# Nanobody mutations against an acyl carrier protein

The binder covers an acidic surface of acyl carrier protein from a Lentisphaerota bacterium, where a helical stretch bearing leucine and methionine side chains lies beside a loop. All structures and binding outcomes here come from computation, and none has been measured.

Target: MTLEDKVKQIVVESLHSEESQVKLESSFVNDLGADSLDLAELMMNIEDAFKDHIDDNIPESDAEKFETVGSVVEFLRSKGVPEEVN

Starting nanobody: QVQLVESGGGVVQTGDSLMLSCTVSGHTSSIRAMGWFRQTPRKQREFVAAIYTLGGRRIYGNSVKGRFTVSRDNAKNMVYLRMNSLKPEDTAVYFCAVSERLQYYQTEEEDYDYWGQGTQVTVSS

Backbone model:
């Protein structure tokens, strides 16, 4: 599966969103209705899924940029996650 | 409303292992994270380790990573710190702490709501 598909899957599961609403441009807060607990859970799930590329935890400076699904994908690319993931 | 009691501290030699326990009692249903801090004569508490109550995520301070393991027993409301390969610089008063807030970043003193009285660990060279 692609990196985008994996991230979308995690977002659907973490935020309990409808699959059709989860697009790269979707805002976690404004479009998907995430609250602070949802965002904490999402970050934990991203960390767990990409543990091989994330050194310990996600730095606050990177997390501040997590507005949309696409911004998470971009972060993971910057950490060297390949476009084909398992 | 929450009371924490640490135990298991003592005097050990460099290279030894030691396990600390913390009994958590009172109104425990809202606890989201359980952790360990330590304090040396420099007076600031240093984050050591924490475990989340749901999902079991564990986080460690850089100085103890790979040597210390945090764990818990749900049925007994206990949290543990296993300390391997102890060094003189691990000498400190160790405090158990719990938080009622679920946060991704959970390593600051201010993130924790209830504290134990502490137990002394002394590592001889």
């Amino acid at each position: 599966m692609t990196l985008e598909d994996k991230v979308k899957q995690i977002v659907v599961e973490s935020l309990h969103s409808e699959e059709s609403q989860v697009k790269l441009e979707s805002s976690f807060v404004n479009d998907l209705g995430a609250d602070s607990l949802d965002l904490a859970e999402l970050m934990m799930n991203i960390e767990d899924a990409f543990k091989d590329h994330i050194d310990d935890n996600i730095p606050e400076s990177d997390a501040e940029k997590f507005e949309t699904v696409g911004s998470v994908v971009e972060f993971l690319r910057s950490k060297g996650v390949p476009e084909e993931v398992n | 409303q929450v009371q924490l009691v640490e135990s298991g501290g003592g005097v050990v030699q460099t290279g030894d292992s030691l396990m600390l326990s913390c009994t958590v009692s009172g109104h425990t249903s809202s606890i989201r994270a359980m952790g360990w801090f330590r304090q040396t004569p420099r007076k600031q508490r240093e984050f050591v380790a924490a475990i989340y109550t749901l999902g079991g995520r564990r986080i460690y301070g850089n100085s103890v990573k790979g040597r210390f393991t945090v764990s818990r027993d749900n049925a007994k409301n206990m949290v543990y710190l296993r300390m391997n390969s102890l060094k003189p610089e691990d000498t400190a008063v160790y405090f158990c702490a719990v938080s009622e807030r679920l946060q991704y970043y959970q390593t600051e003193e201010e993130d924790y709501d209830y504290w134990g009285q502490g137990t002394q660990v002394t590592v001889s060279s």

Numbering is sequential along each chain, with no antibody scheme, and every mutation is in the binder. At the start, binder Y52, R57, L102 and Y104 surround target M44, Y105 lies along the target loop, and framework K65 pairs with target D56. Each variant is made from the running best and compared with it.

## L102W

The predicted effect of L102W is strongly negative. The CDR3 leucine rests against target L37 and M44, whereas the tryptophan variant cannot be placed reliably. The indole may be too bulky for this spot.

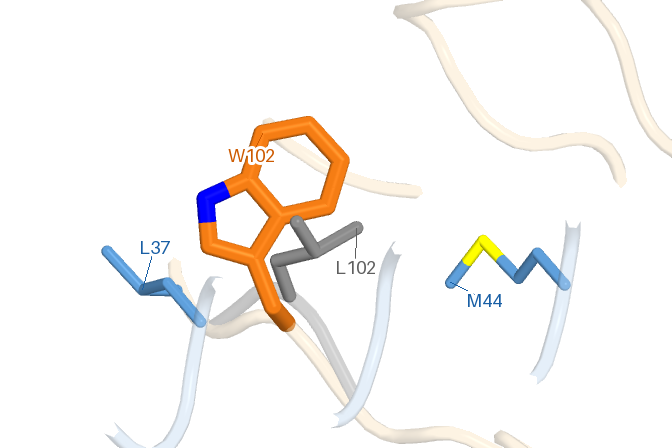
L102W overlaid on the earlier pose near target L37 and M44, with the old side chain gray, the new one orange and target residues blue. Throughout, dashed lines are the polar contacts of just the one model drawn; some don't hold up in repeat predictions, and the text doesn't count them.

## R57Y

R57Y also has a large negative predicted effect, leaving no dependable binding mode. The CDR2 arginine lies against target M44 and forms a salt bridge with E47. Tyrosine cannot supply that charge, which plausibly explains the loss.

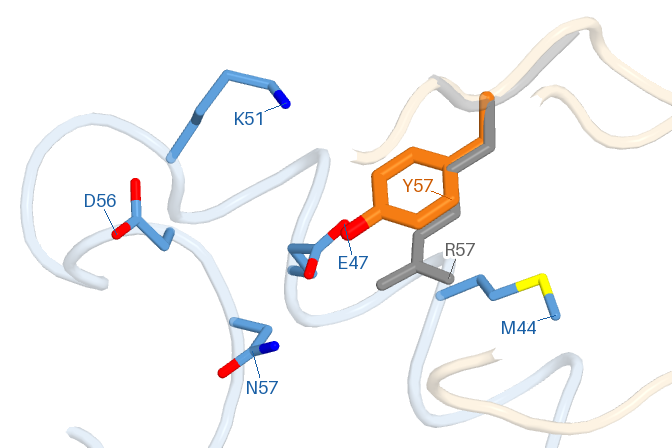
R57Y superimposed on the earlier pose, with target M44, E47 and N57.

## L54R, L102M, Q103Y and T107N

Together, L54R, L102M, Q103Y and T107N have a positive predicted effect and give a new running best. In CDR2, L54 makes no stable contact, but R54 lies against target E41 and M44, forms salt bridges with E41 and D48, and hydrogen-bonds to N45. Flexible M102 keeps the leucine's contacts and adds target A40 and E41. Y103 trades a marginal touch on target M44 for packing against S36, while position 107 still has no steady partner. The gain belongs to the set as a whole.

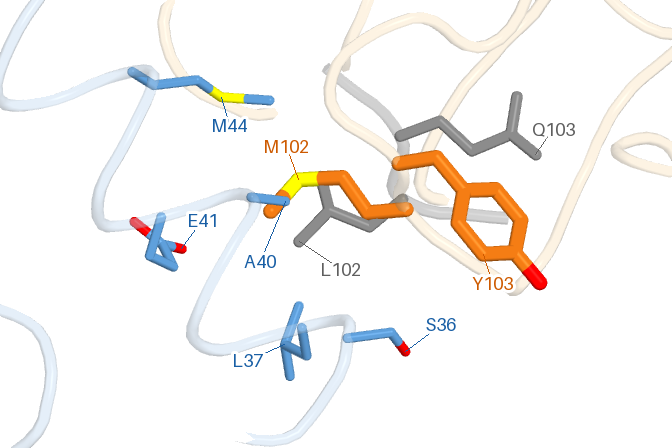
L102M and Q103Y beside target S36, L37, A40, E41 and M44.

## R54V, M102F, Y105W and E108K

For R54V, M102F, Y105W and E108K, the predicted effect is negative. Valine gives up all the arginine's contacts, and F102 no longer reaches target E41. Y105 hydrogen-bonds to the backbone of target I58, P59 and E60, and W105 keeps only the bond to I58. A new salt bridge from K108 to target E60 apparently does not compensate.

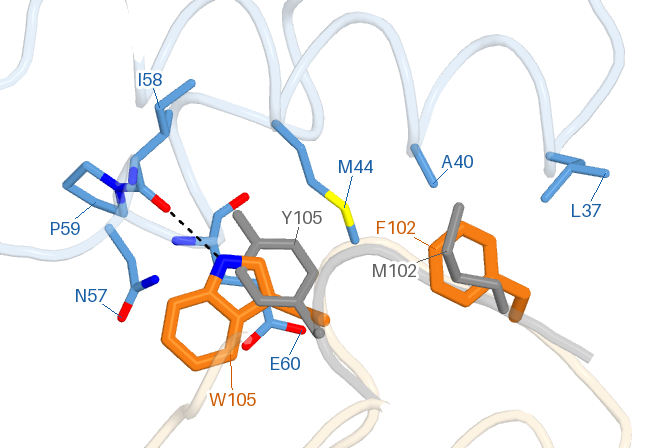
Y105W and M102F with target L37, M44, I58 and E60.

## Y52I, R54G, R57K and Y104K

Combining Y52I, R54G, R57K and Y104K is strongly negative in the prediction, and the pose becomes uncertain. All four original residues touch target M44. Y104 also lies against target M43 and hydrogen-bonds to E47 and the I58 backbone, so lysine would bring a charge into a partly nonpolar site. No single mutation can be blamed.

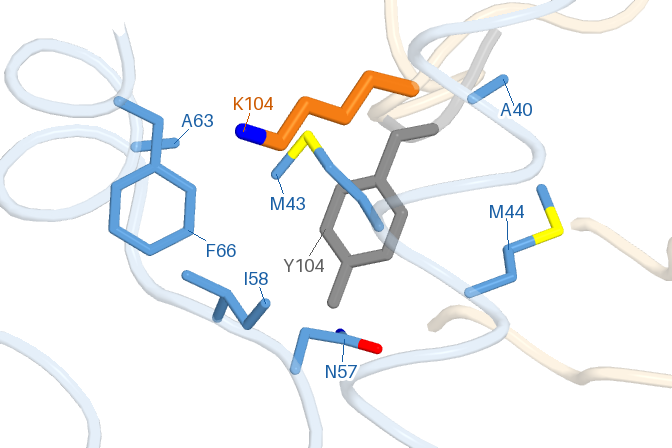
Y104K placed on the earlier pose among target M43, M44 and I58.

## R54H, Y103V and Y105P

R54H, Y103V and Y105P produce a large negative predicted effect, with no credible complex. Histidine is shorter than arginine and mostly neutral, valine may fall short of target S36, and proline cannot reproduce the tyrosine's hydrogen bonds to the target loop.

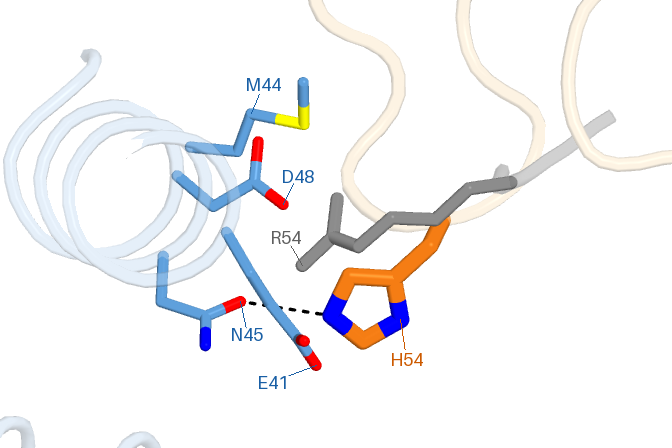
R54H near target E41, M44, N45 and D48.

## R54N

On its own, R54N has a strongly negative predicted effect. Asparagine lacks the reach and charge to bridge target E41 and D48. Lost contacts may not fully explain the unresolved pose, since the valine variant retains one without them.

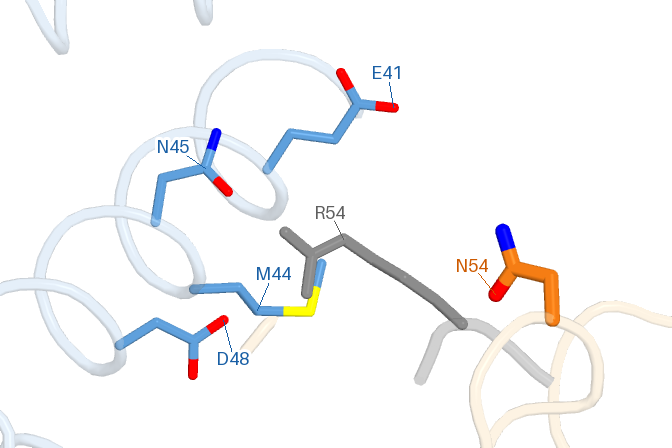
R54N alongside target E41, M44, N45 and D48.

## R54P, R58T and Y105W

The predicted effect of R54P, R58T and Y105W is positive, and all three carry into the running best. The contacts do not explain this. Proline loses the arginine's interactions, M102 loses target E41, and T58 only grazes target N57, where R58 had no steady contact. W105 lies against target E60 and keeps just the hydrogen bond to the I58 backbone.

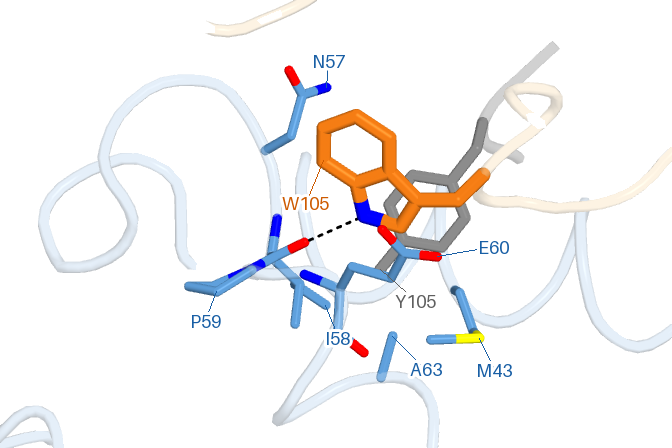
Y105W beside target I58, P59, E60 and A63.

## M102F, W105I and N107R

With M102F, W105I and N107R, the predicted effect is sharply negative and the binder's placement is unclear. Isoleucine has no side-chain donor for the target I58 backbone, phenylalanine is stiffer than methionine, and arginine replaces an asparagine that now hydrogen-bonds to target E60.

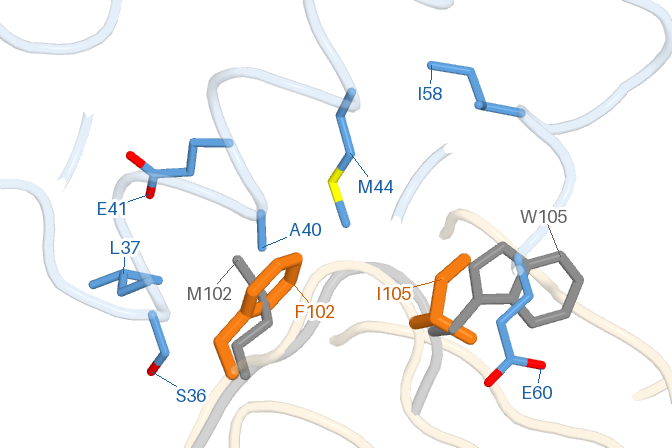
M102F and W105I mapped onto the earlier pose, with target L37, M44, I58 and E60.

## R32M, I59P and Y104F

R32M, I59P and Y104F prove strongly negative in the model, which settles on no pose. Binder R32, in CDR1, and I59 only brush target L37 and N57, respectively. Phenylalanine removes the Y104 hydroxyl, the likely source of its hydrogen bonds, though proline could also distort CDR2.

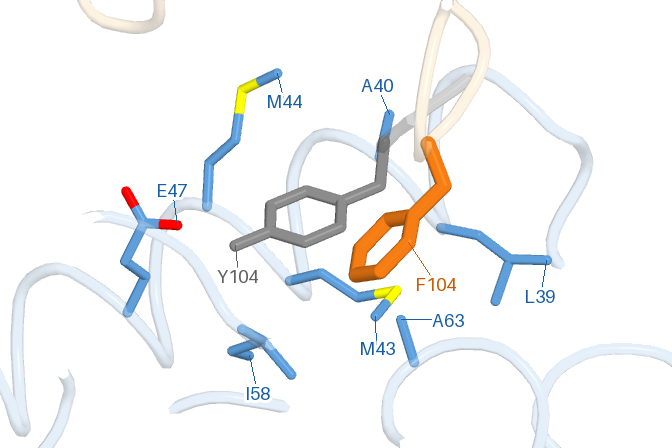
Y104F overlaid on the earlier pose near target M43, M44, E47 and I58.

## R57H, M102L and Y104I

A large negative predicted effect follows R57H, M102L and Y104I, with no trustworthy pose. Binder R57 and Y104 both engage target E47, and neither replacement is likely to preserve that interaction. Leucine at 102 is compatible with the starting interface, so it is the less obvious suspect.

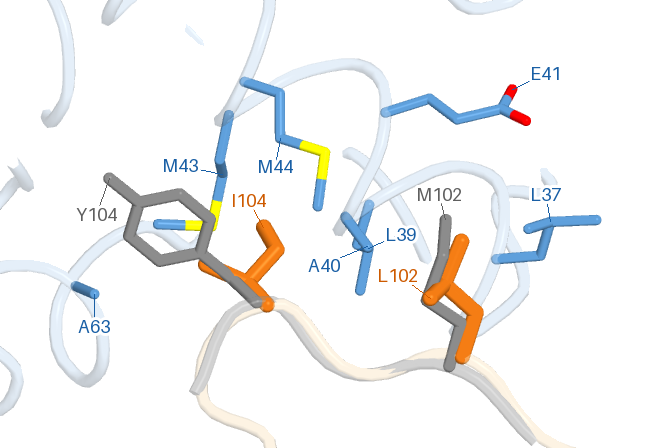
Y104I and M102L on the earlier pose, with target L37, M43 and M44.

## R32M, Y52V and W105R

The prediction for R32M, Y52V and W105R is strongly negative, and the complex is poorly defined. Valine offers target M44 less surface than tyrosine does. Arginine could in principle pair with target E60, but it removes the ring that rests there.

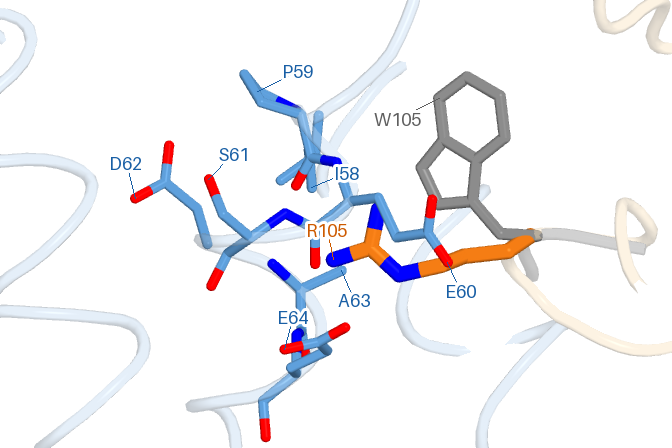
W105R superimposed on the earlier pose beside target I58, P59 and E60.

## M102L, W105Y, N107T and D111N

M102L, W105Y, N107T and D111N have a large negative predicted effect and yield no reliable pose. The first three restore starting residues, putting at risk the M102 contact with target A40 and the N107 bond to E60, while D111 has no steady partner. The contacts do not account for so large a loss.

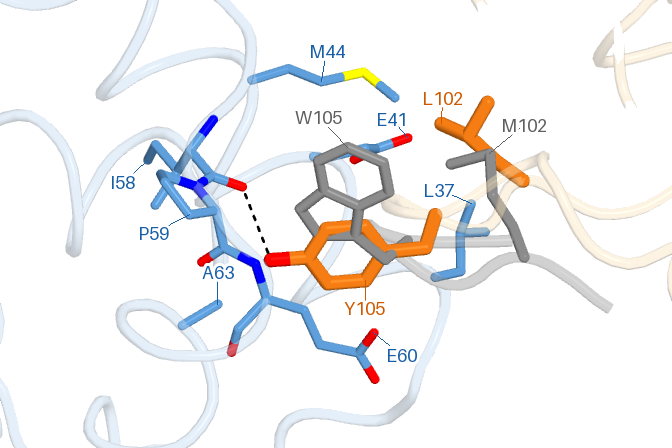
W105Y and M102L with target L37, M44, I58 and E60.

## P54R

P54R has a positive predicted effect and becomes the running best. Where proline makes no lasting contact, arginine regains the salt bridges to target E41 and D48, the hydrogen bond to N45 and the packing against E41 and M44. This single mutation isolates the benefit of arginine, probably a match of both length and charge.

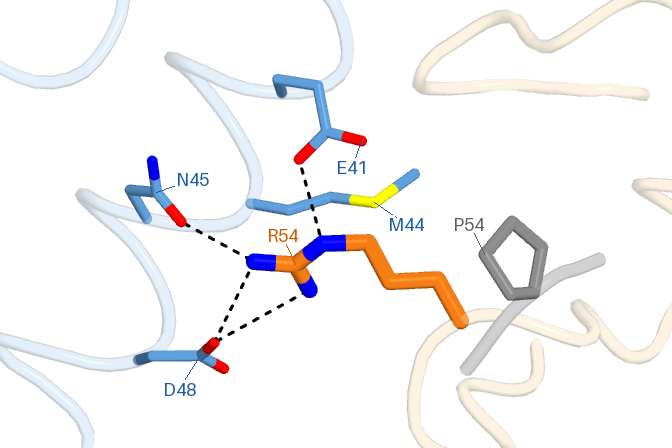
P54R facing target E41, M44, N45 and D48.

## R54L, I59N, M102I and W105R

For R54L, I59N, M102I and W105R, the predicted effect is heavily negative and the binding mode is uncertain. Leucine cannot form the R54 salt bridges, branched isoleucine may fit against the target helix less well than methionine, and the W105 ring against target P59 and E60 is gone.

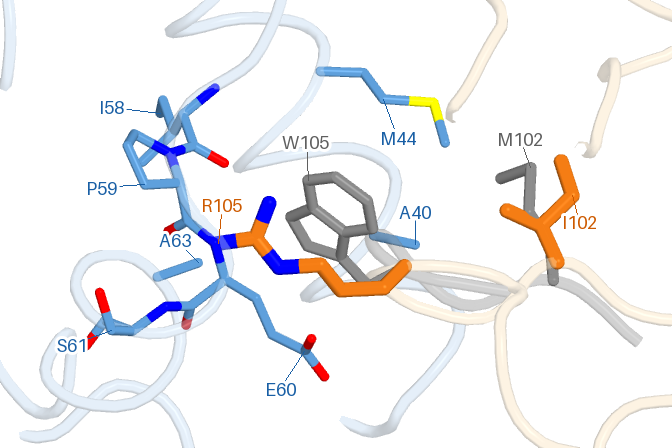
M102I and W105R placed on the earlier pose near target M44, P59 and E60.

## T58I, M102F, Y103R and Y104M

T58I, M102F, Y103R and Y104M give a strongly negative predicted effect, without a convincing pose. Three neighboring CDR3 residues that contact the target helix change at once. Methionine at 104 stays nonpolar but cannot donate a hydrogen bond to target E47.

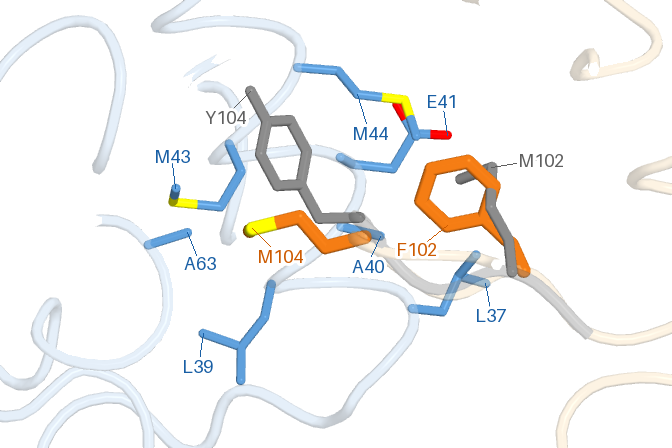
Y104M and M102F overlaid on the earlier pose, with target L37, A40, M43 and M44.

## Y104Q

Y104Q alone has a large negative predicted effect, and no clear pose emerges. Glutamine can form hydrogen bonds but lacks the ring that lies against target M43, M44, I58 and A63. Polarity alone therefore seems insufficient here.

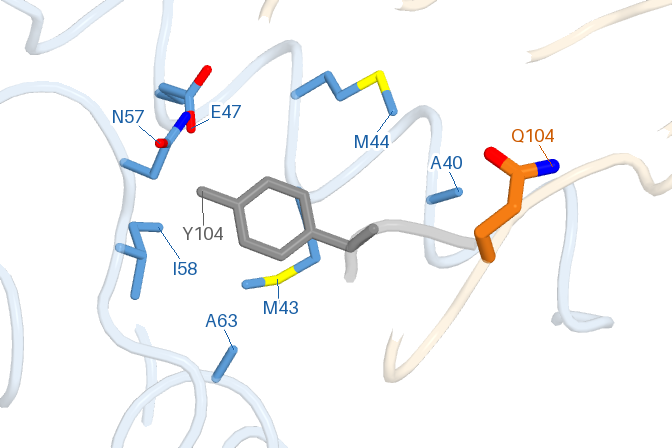
Y104Q on the earlier pose among target M43, M44, E47, I58 and A63.

## The final design and what this target favors

The best design overall is the P54R variant, which differs from the start by L54R, R58T, L102M, Q103Y, Y105W and T107N. Its predicted binding is far better than the start's, and its interface is modelled with confidence.

Final nanobody: QVQLVESGGGVVQTGDSLMLSCTVSGHTSSIRAMGWFRQTPRKQREFVAAIYTRGGRTIYGNSVKGRFTVSRDNAKNMVYLRMNSLKPEDTAVYFCAVSERMYYWQNEEEDYDYWGQGTQVTVSS

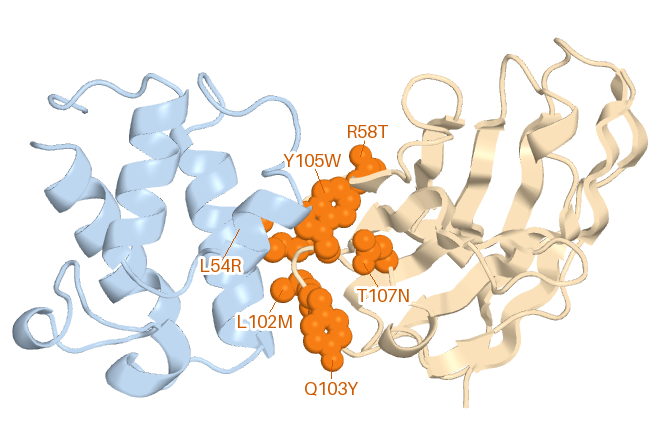
The final complex, with the target pale blue, the binder pale orange and side chains that differ from the start as orange spheres.

The predictions favor a binder that surrounds target M44 and meets the nearby acids with long, positive side chains. Single mutations support arginine at binder 54 for target E41 and D48, arginine at 57 for E47, and tyrosine at 104, which combines packing with hydrogen bonds to E47 and the I58 backbone.

With less direct evidence, they favor tyrosines at binder 52 and 103, a flexible nonpolar residue at 102 against target L37 and A40, and an aromatic hydrogen-bond donor at 105 along the target loop. Binder K65 and N107 add polar contacts with target D56 and E60.

The changes to avoid, according to the predictions, are tryptophan at binder 102, asparagine at 54, loss of arginine at 57 and replacement of Y104. Every variant without an aromatic ring at 105 also fares poorly, though always alongside other mutations.